Student: The site on this allophanate hydrolase-related protein from Pseudomonadota mixes strand backbone, greasy side chains and charged groups. How can a 64-residue minibinder cover the hydrophobic parts while satisfying the polar ones?

The target: MVGAHLSDMPLNGQLTERGAVLPGSTLTSAACHLYALPGTVPPKPGLLRTGEGTPIAVELWEMPVAHYGSFVALIPPPLGIGTLELVNGRHVQGFLCEAWATQGAADITSLGGWRAFMRLRNQQNANT

The starting binder: GEEEEEEWDREMDANAREFYREYAREYGAPEADRYYRNYRRARRRRGIPRVRLALPQPLFPPRQ

Computed backbone of the complex, before any changes:
């Protein structure tokens, strides 16, 4: 039971403790779909490189190579690292989800990003 | 190569200036300014190999 309740450490802190910095946000190429993954409250974003879709908003972080392995080791299923193409044509590493995890997940690709989804979700909660 | 990496760094510096400027306009300045100063300090340190990582979950600003 101990492991099921460990996730109070913010992901931002896991990045910054490893010397990561944030140049800012950008868009993927129009080759991705975005899902709201079930199984947690609140849900987590599931980004999938499908070869078609819309540009999706992402934060672009930079981390020293020396600290990357210990960060990757912390990523829980169904998330993992894959390759993304950005709107500027460059390729980077990205947080992607496994394809099986999108079964039954809300497809939120048309919203174009997780911030837009959370804003909409918060508005719905405030109206109830 | 080195020229490609320098071009990438210039693109990222331009992106960072606009990103933090937009954040400061929308939410007020002190935290954005602190992060931008830290970003500039880290970018001045040469020779450290870095991985670029795209996250679909927005993590900035830090959770309060």
């Amino acid at each position: 039971m101990v492991g099921a309740h460990l996730s109070d450490m913010p992901l931002n802190g896991q990045l910054t403790e490893r010397g990561a910095v944030l140049p800012g946000s950008t868009l993927t190429s129009a080759a991705c779909h975005l899902y709201a993954l079930p199984g947690t409250v609140p849900p987590k974003p599931g980004l999938l490189r499908t070869g078609e879709g819309t540009p999706i908003a992402v934060e672009l972080w930079e981390m020293p190579v020396a600290h990357y392995g210990s960060f990757v080791a912390l990523i829980p299923p169904p998330l993992g690292i894959g390759t993304l193409e950005l709107v500027n044509g460059r390729h980077v590493q990205g947080f992607l989800c496994e394809a099986w995890a999108t079964q039954g997940a809300a497809d939120i690709t048309s919203l174009g990003g997780w911030r837009a989804f959370m804003r909409l979700r918060n508005q719905q909660n405030a109206n109830t | 190569g080195e020229e490609e990496e320098e071009e990438w760094d210039r693109e990222m510096d331009a992106n960072a200036r606009e990103f933090y400027r937009e954040y400061a306009r929308e939410y007020g300045a002190p935290e954005a300014d602190r992060y931008y100063r830290n970003y500039r300090r880290a970018r001045r340190r040469r020779g450290i190999p870095r991985v670029r990582l795209a996250l679909p979950q927005p993590l900035f600003p830090p959770r309060q």

Tutor: It brings two helices, a strand that pairs with the target's backbone, and a trailing loop. All structures and binding changes here are computed, with none measured. Each mutant is compared with the parent, the best binder so far.

Student: Take N38E, in the binder's second helix. The asparagine has no lasting contact with the target.

Tutor: This is expected to enhance affinity, so it becomes the parent. The glutamate only grazes target V21. Elsewhere a salt bridge appears between binder E26 and target R119, but the contacts offer no clear cause.

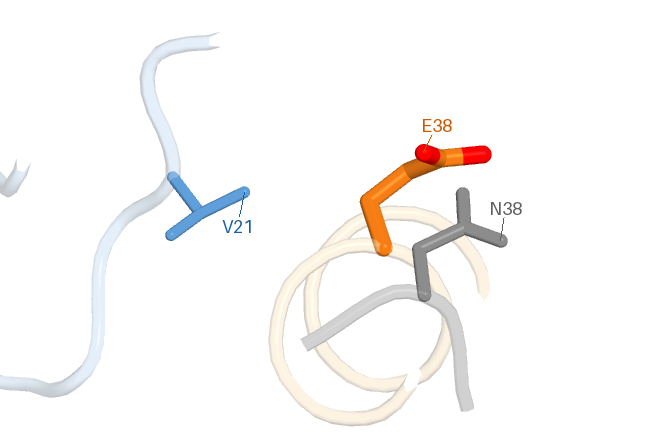
N38E near target V21, with the old side chain gray, the new one orange and target residues blue. Here and below, any dashes link polar atoms that lie close in one sampled model; the text follows the consensus of the predictions, so the two can differ.

Student: What about R52K, on the strand? The arginine lies against target L60 and forms a salt bridge with target E62.

Tutor: Predicted affinity is about the same, and the parent stays. Lysine keeps the bridge and touches target V92, so either positive side chain seems to serve.

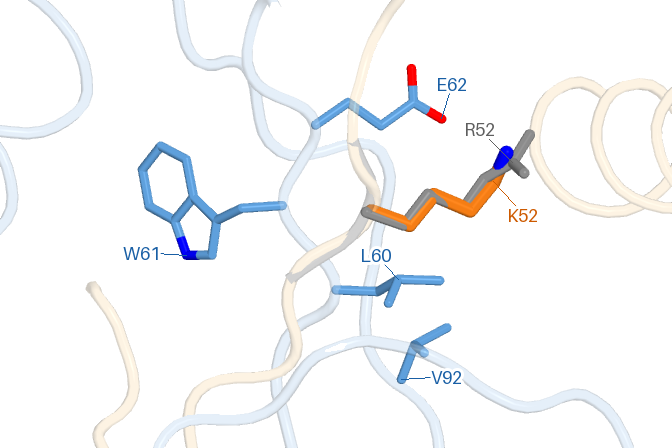
R52K with target L60, W61, E62 and V92.

Student: And M12N, in the first helix, where methionine rests on target P23 and L60?

Tutor: Little difference in affinity is expected, so M12 remains. Asparagine still meets P23 but loses L60, suggesting that this hydrophobic contact contributes little.

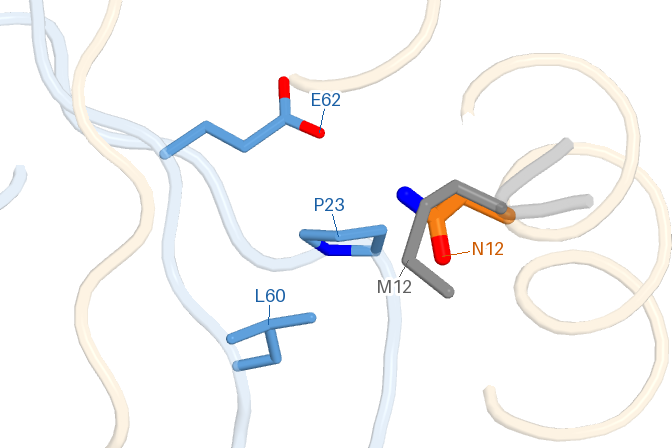
M12N with target P23, L60 and E62.

Student: R17P puts proline in that helix, replacing an arginine with no regular target partner.

Tutor: Affinity should be roughly unchanged, by prediction, and the change is not kept. Proline has no partner either. It usually strains a helix, but no net cost shows here.

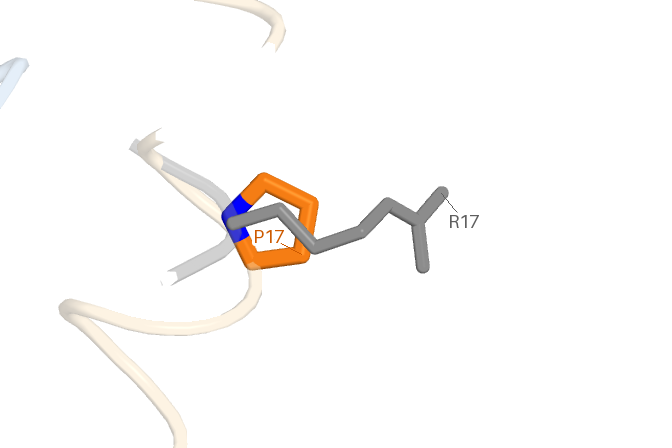
R17P, with no target residue close enough to draw.

Student: Y27Q replaces a first-helix tyrosine that hydrogen-bonds to target R115.

Tutor: That is expected to leave affinity much as it is, so the parent stands. Glutamine makes no steady contact, which suggests the hydrogen bond is dispensable.

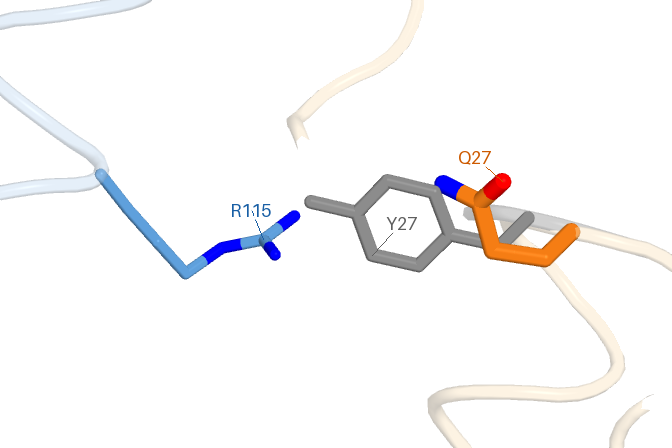
Y27Q beside target R115.

Student: L53G removes a strand side chain that contacts target F71, Q93, G94 and F95. Its backbone pairs with target W61.

Tutor: Enhanced affinity is expected, and G53 is carried forward. The backbone bond survives while the side-chain contacts vanish. In the first helix, binder E4 and E7 gain salt bridges to target R90, and binder W8 a hydrogen bond to target E62. Perhaps shedding bulk lets the binder settle differently.

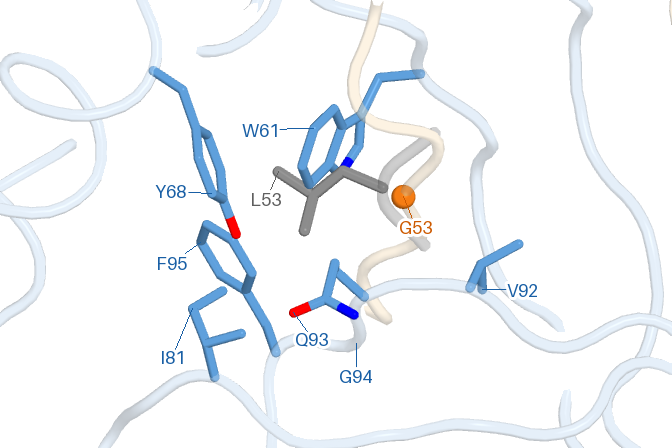
L53G with target W61, Q93, G94 and F95.

Student: Now E4K/R50H. Binder E4 has that bridge to target R90, and R50, on the strand, lies against target E62 and M63.

Tutor: The pair is expected to enhance affinity and becomes the parent. Lysine hardly reaches R90, while histidine adds target P64 to the old contacts. Binder Y35 also gains a hydrogen bond to the backbone of target L22. The histidine may fit more snugly, but neither change can be credited alone.

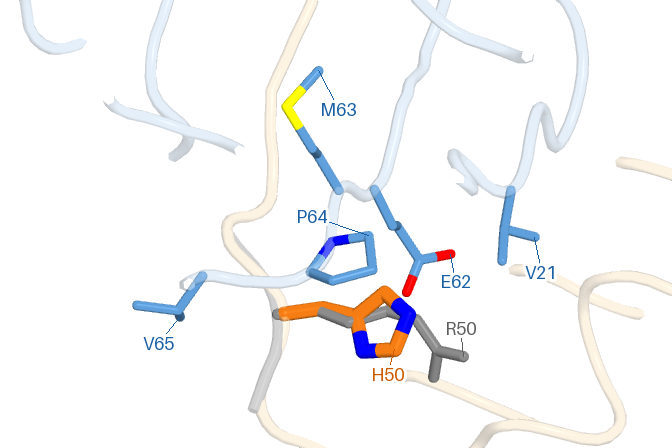
R50H with target E62, M63, P64 and V65.

Student: How does R52K/P56K fare? Binder R52 now touches target V92, sits near the like-charged R90 and pairs with the Q93 backbone. P56, just past the strand, rests on target P45 and L47.

Tutor: It is expected to reduce affinity and is dropped. K56 reaches target L34 and W114, among others, but loses L47, and binder A54 loses its backbone bond to target F95. K52 retains only its backbone pairing. Since R52K was neutral in an earlier parent, suspicion falls on losing the rigid proline, without proof.

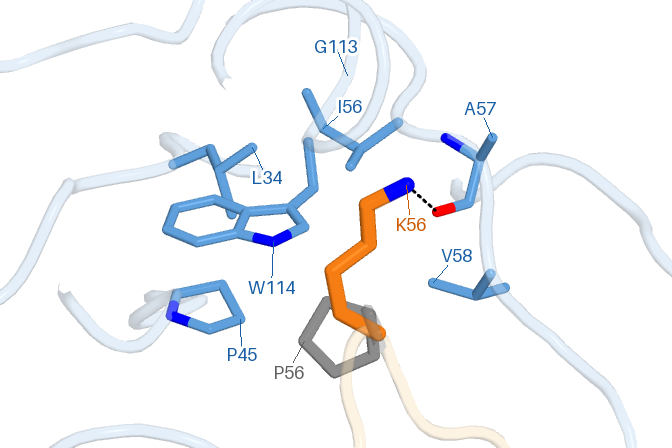
P56K with target L34, P45, A57 and W114.

Student: W8D changes the first-helix tryptophan that covers target E62, R90 and V92 and hydrogen-bonds to E62.

Tutor: A large reduction in affinity is expected, so W8 stays. No reliable bound arrangement emerges. Aspartate presumably cannot replace the ring's broad surface, and would bring negative charge near E62.

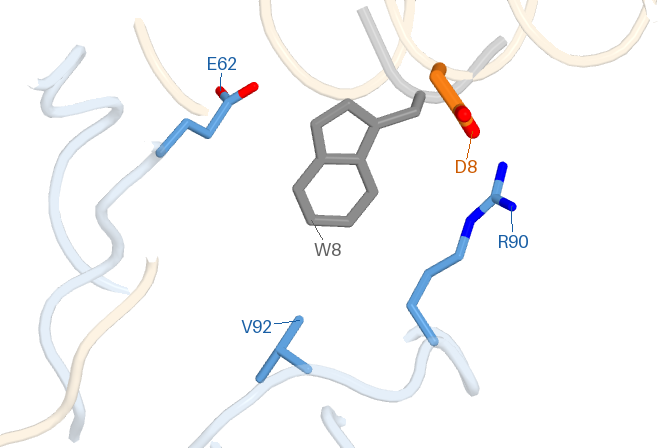
W8D laid onto the parent's pose, with target E62, R90 and V92.

Student: What of Y27F/V51A? Binder Y27 bonds to target R115, while V51, on the strand, contacts target W61, V65, Y68 and Q93 and pairs with the M63 backbone.

Tutor: Expected affinity hardly moves, and neither is adopted. Phenylalanine only brushes R115, and alanine keeps Y68 and the backbone bond. That bond may matter more than the valine's full bulk.

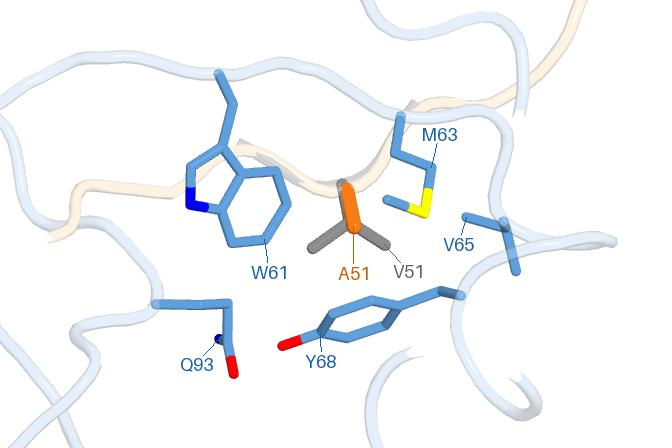
V51A with target W61, M63, V65, Y68 and Q93.

Student: Y39W enlarges a second-helix ring lying across target V21, L22 and P23.

Tutor: This is expected to reduce affinity sharply, and is rejected. Tryptophan keeps V21 and P23 but loses L22, and binder W8 stops packing against target E62 and V92. The larger ring may displace the helices.

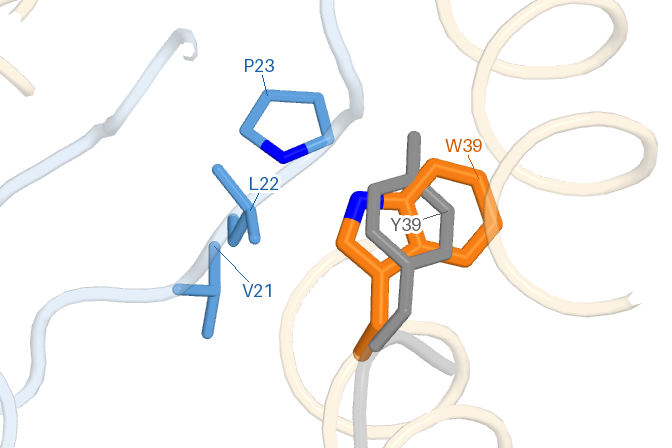
Y39W with target V21, L22 and P23.

Student: And L59D, in the trailing loop? The leucine nestles against target L11, L15 and E59, with a backbone hydrogen bond to target N12.

Tutor: Much lower affinity is expected, so leucine stays. Aspartate loses those contacts and only skims target R115, while neighbouring loop residues lose contacts too. A carboxylate probably suits neither the leucines nor the acidic E59.

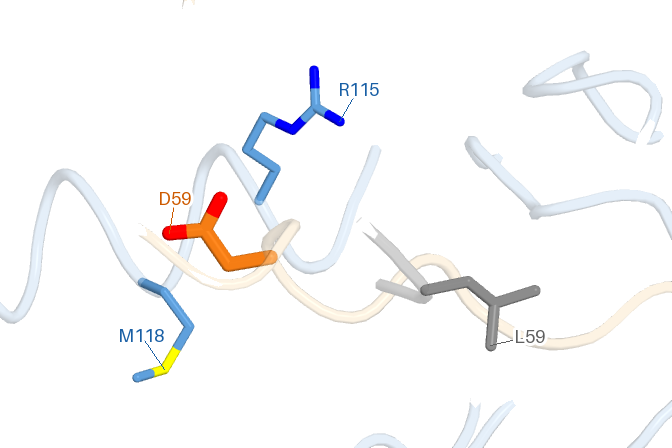
L59D with target R115 and M118, the old binder laid onto the new pose.

Student: Consider V51I/R52V. Binder V51 sits among target W61, V65, Y68 and Q93, and R52 against target V92, both with backbone pairing.

Tutor: Together they are expected to reduce affinity greatly, and the parent is retained. The complex cannot be modelled with confidence. Isoleucine might crowd its spot, or position 52 might need a long, positive side chain, but the two effects cannot be separated.

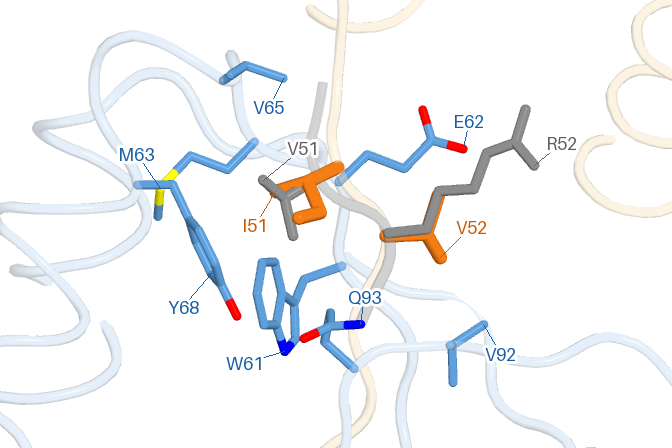
V51I/R52V with target W61, E62, V65, Y68, V92 and Q93.

Student: Y39F removes just the hydroxyl from the binder's ring on target V21, L22 and P23.

Tutor: Affinity is expected to fall steeply, so Y39 remains. Phenylalanine touches the same residues, although binder Y35 loses its bond to target L22. The contacts do not explain so large an effect. With tryptophan also disfavored, both the size and the hydroxyl of tyrosine may matter.

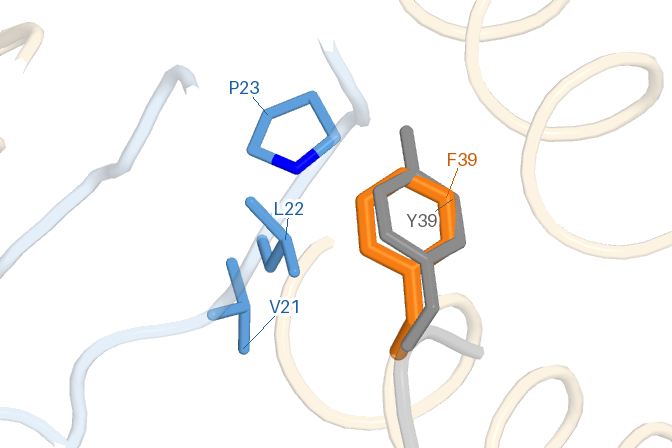
Y39F with target V21, L22 and P23.

Student: A54L alters a strand alanine that touches target V58 and pairs with the backbone of Q93 and F95.

Tutor: It is expected to reduce affinity severely and is set aside. There is no trustworthy pose to inspect. Leucine likely needs more room than this closely paired strand allows.

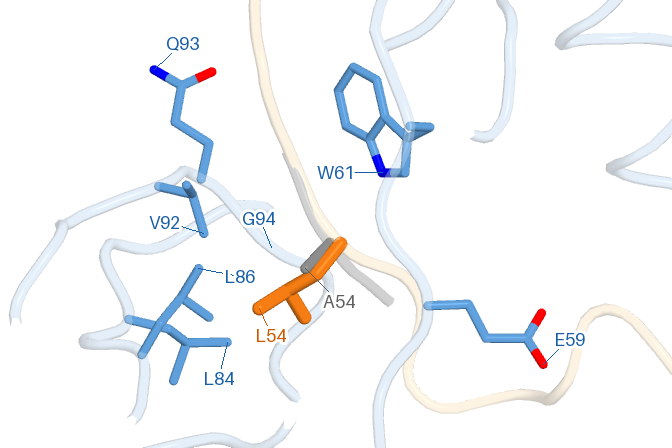
A54L with target E59, W61, V92, Q93 and G94.

Student: What happens with A16F? This first-helix alanine sits on target P23, with a backbone hydrogen bond to it.

Tutor: The expectation is a major loss of affinity, so alanine is kept. Phenylalanine still touches P23, but the hydrogen bond is gone. The ring probably prevents the helix from approaching as closely.

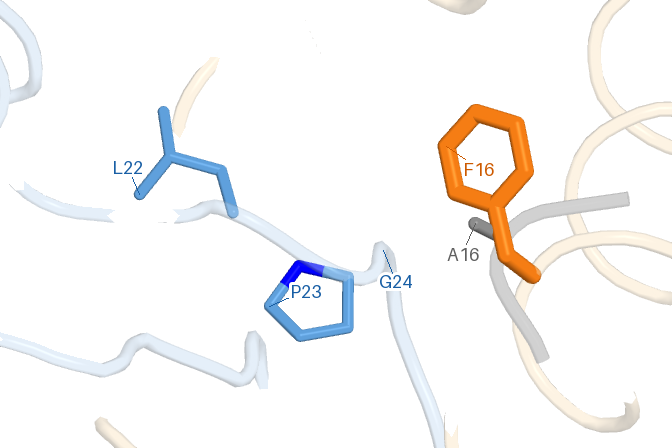
A16F with target L22, P23 and G24.

Student: Y35R swaps the second-helix tyrosine that bonds to the backbone of target L22.

Tutor: Reduced affinity is expected, and the parent holds. Arginine finds no stable partner, though binder Y20 picks up a bond to that backbone. A flexible side chain may hold a donor in place less well than a ring does.

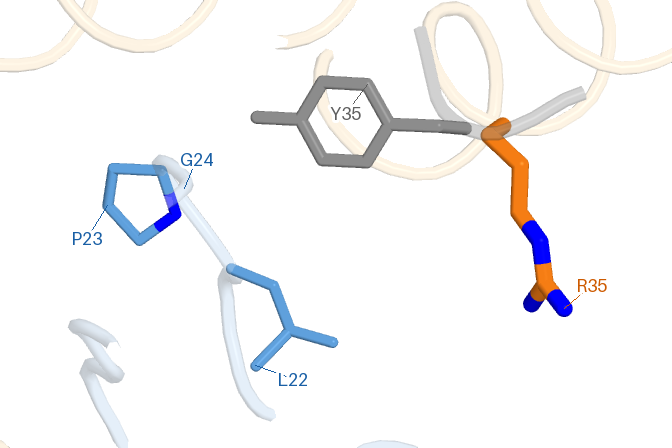
Y35R with target L22, P23 and G24.

Student: H50R/G53L restores two starting residues. Binder H50 contacts target E62, M63 and P64, and G53 only pairs with the W61 backbone.

Tutor: This is expected to reduce affinity substantially, so both are discarded. Arginine forms a salt bridge to E62 and leucine regains its old contacts, yet binder E7 loses target R90 and binder W8 loses E62. That mirrors L53G, hinting that strand bulk costs helix contacts, though the arginine may share responsibility.

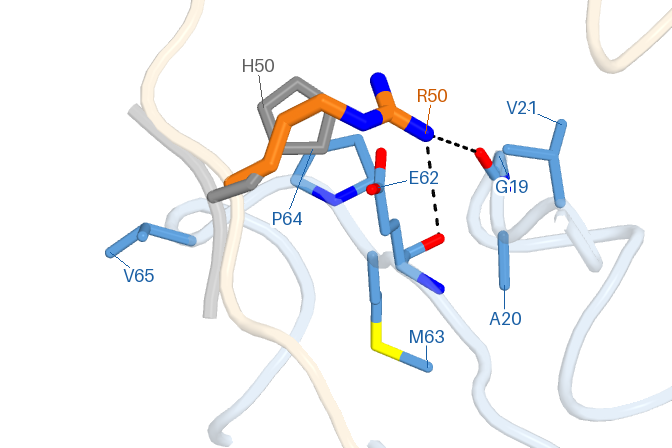
H50R with target G19, E62, M63 and P64.

Student: And P49E, just before the strand? The proline rests on target V65 and makes a backbone hydrogen bond with it.

Tutor: A far weaker affinity is expected, and P49 stays. Glutamate preserves both interactions, but binder W8 loses its packing on target E62 and V92. Proline may set the strand's entry angle, which the local contacts cannot confirm.

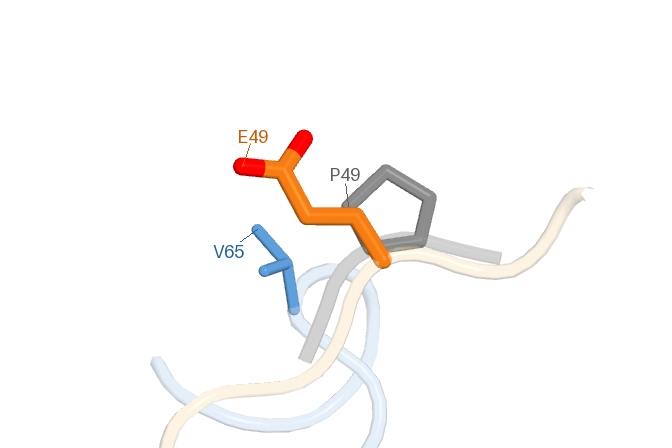
P49E beside target V65.

Student: Which design is best overall?

Tutor: The one carrying E4K/N38E/R50H/L53G. It has a confidently modelled interface and is expected to bind far more strongly than the start.

Its sequence: GEEKEEEWDREMDANAREFYREYAREYGAPEADRYYREYRRARRRRGIPHVRGALPQPLFPPRQ

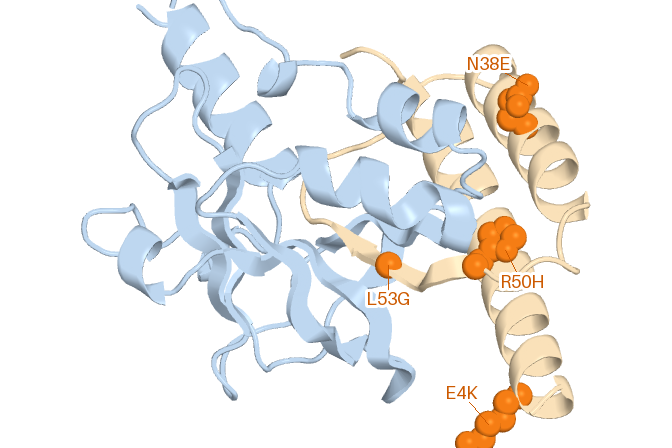
The final complex, with the target pale blue, the binder pale orange and side chains that differ from the start as orange spheres.

Student: So what does this target want from a binder?

Tutor: The predictions favor a strand paired with the backbone of target E59, W61, M63, Q93 and F95, with glycine at binder position 53 and alanine at 54. They favor proline at 49, and probably at 56, and histidine at 50 in combination with lysine at 4.

Around the strand, they favor binder W8 over target E62, R90 and V92, and binder L59 against target L11 and L15. The target's V21 to P23 stretch is best met by a small residue at 16 and tyrosines at 35 and 39. Glutamate at 38 is preferred for unclear reasons, while 12, 17 and 27 tolerate the changes tried.

They argue against bulk at 16 and 54, acidic residues at 8, 49 and 59, and even close aromatic substitutes at 39. More contacts at one position need not mean better predicted binding.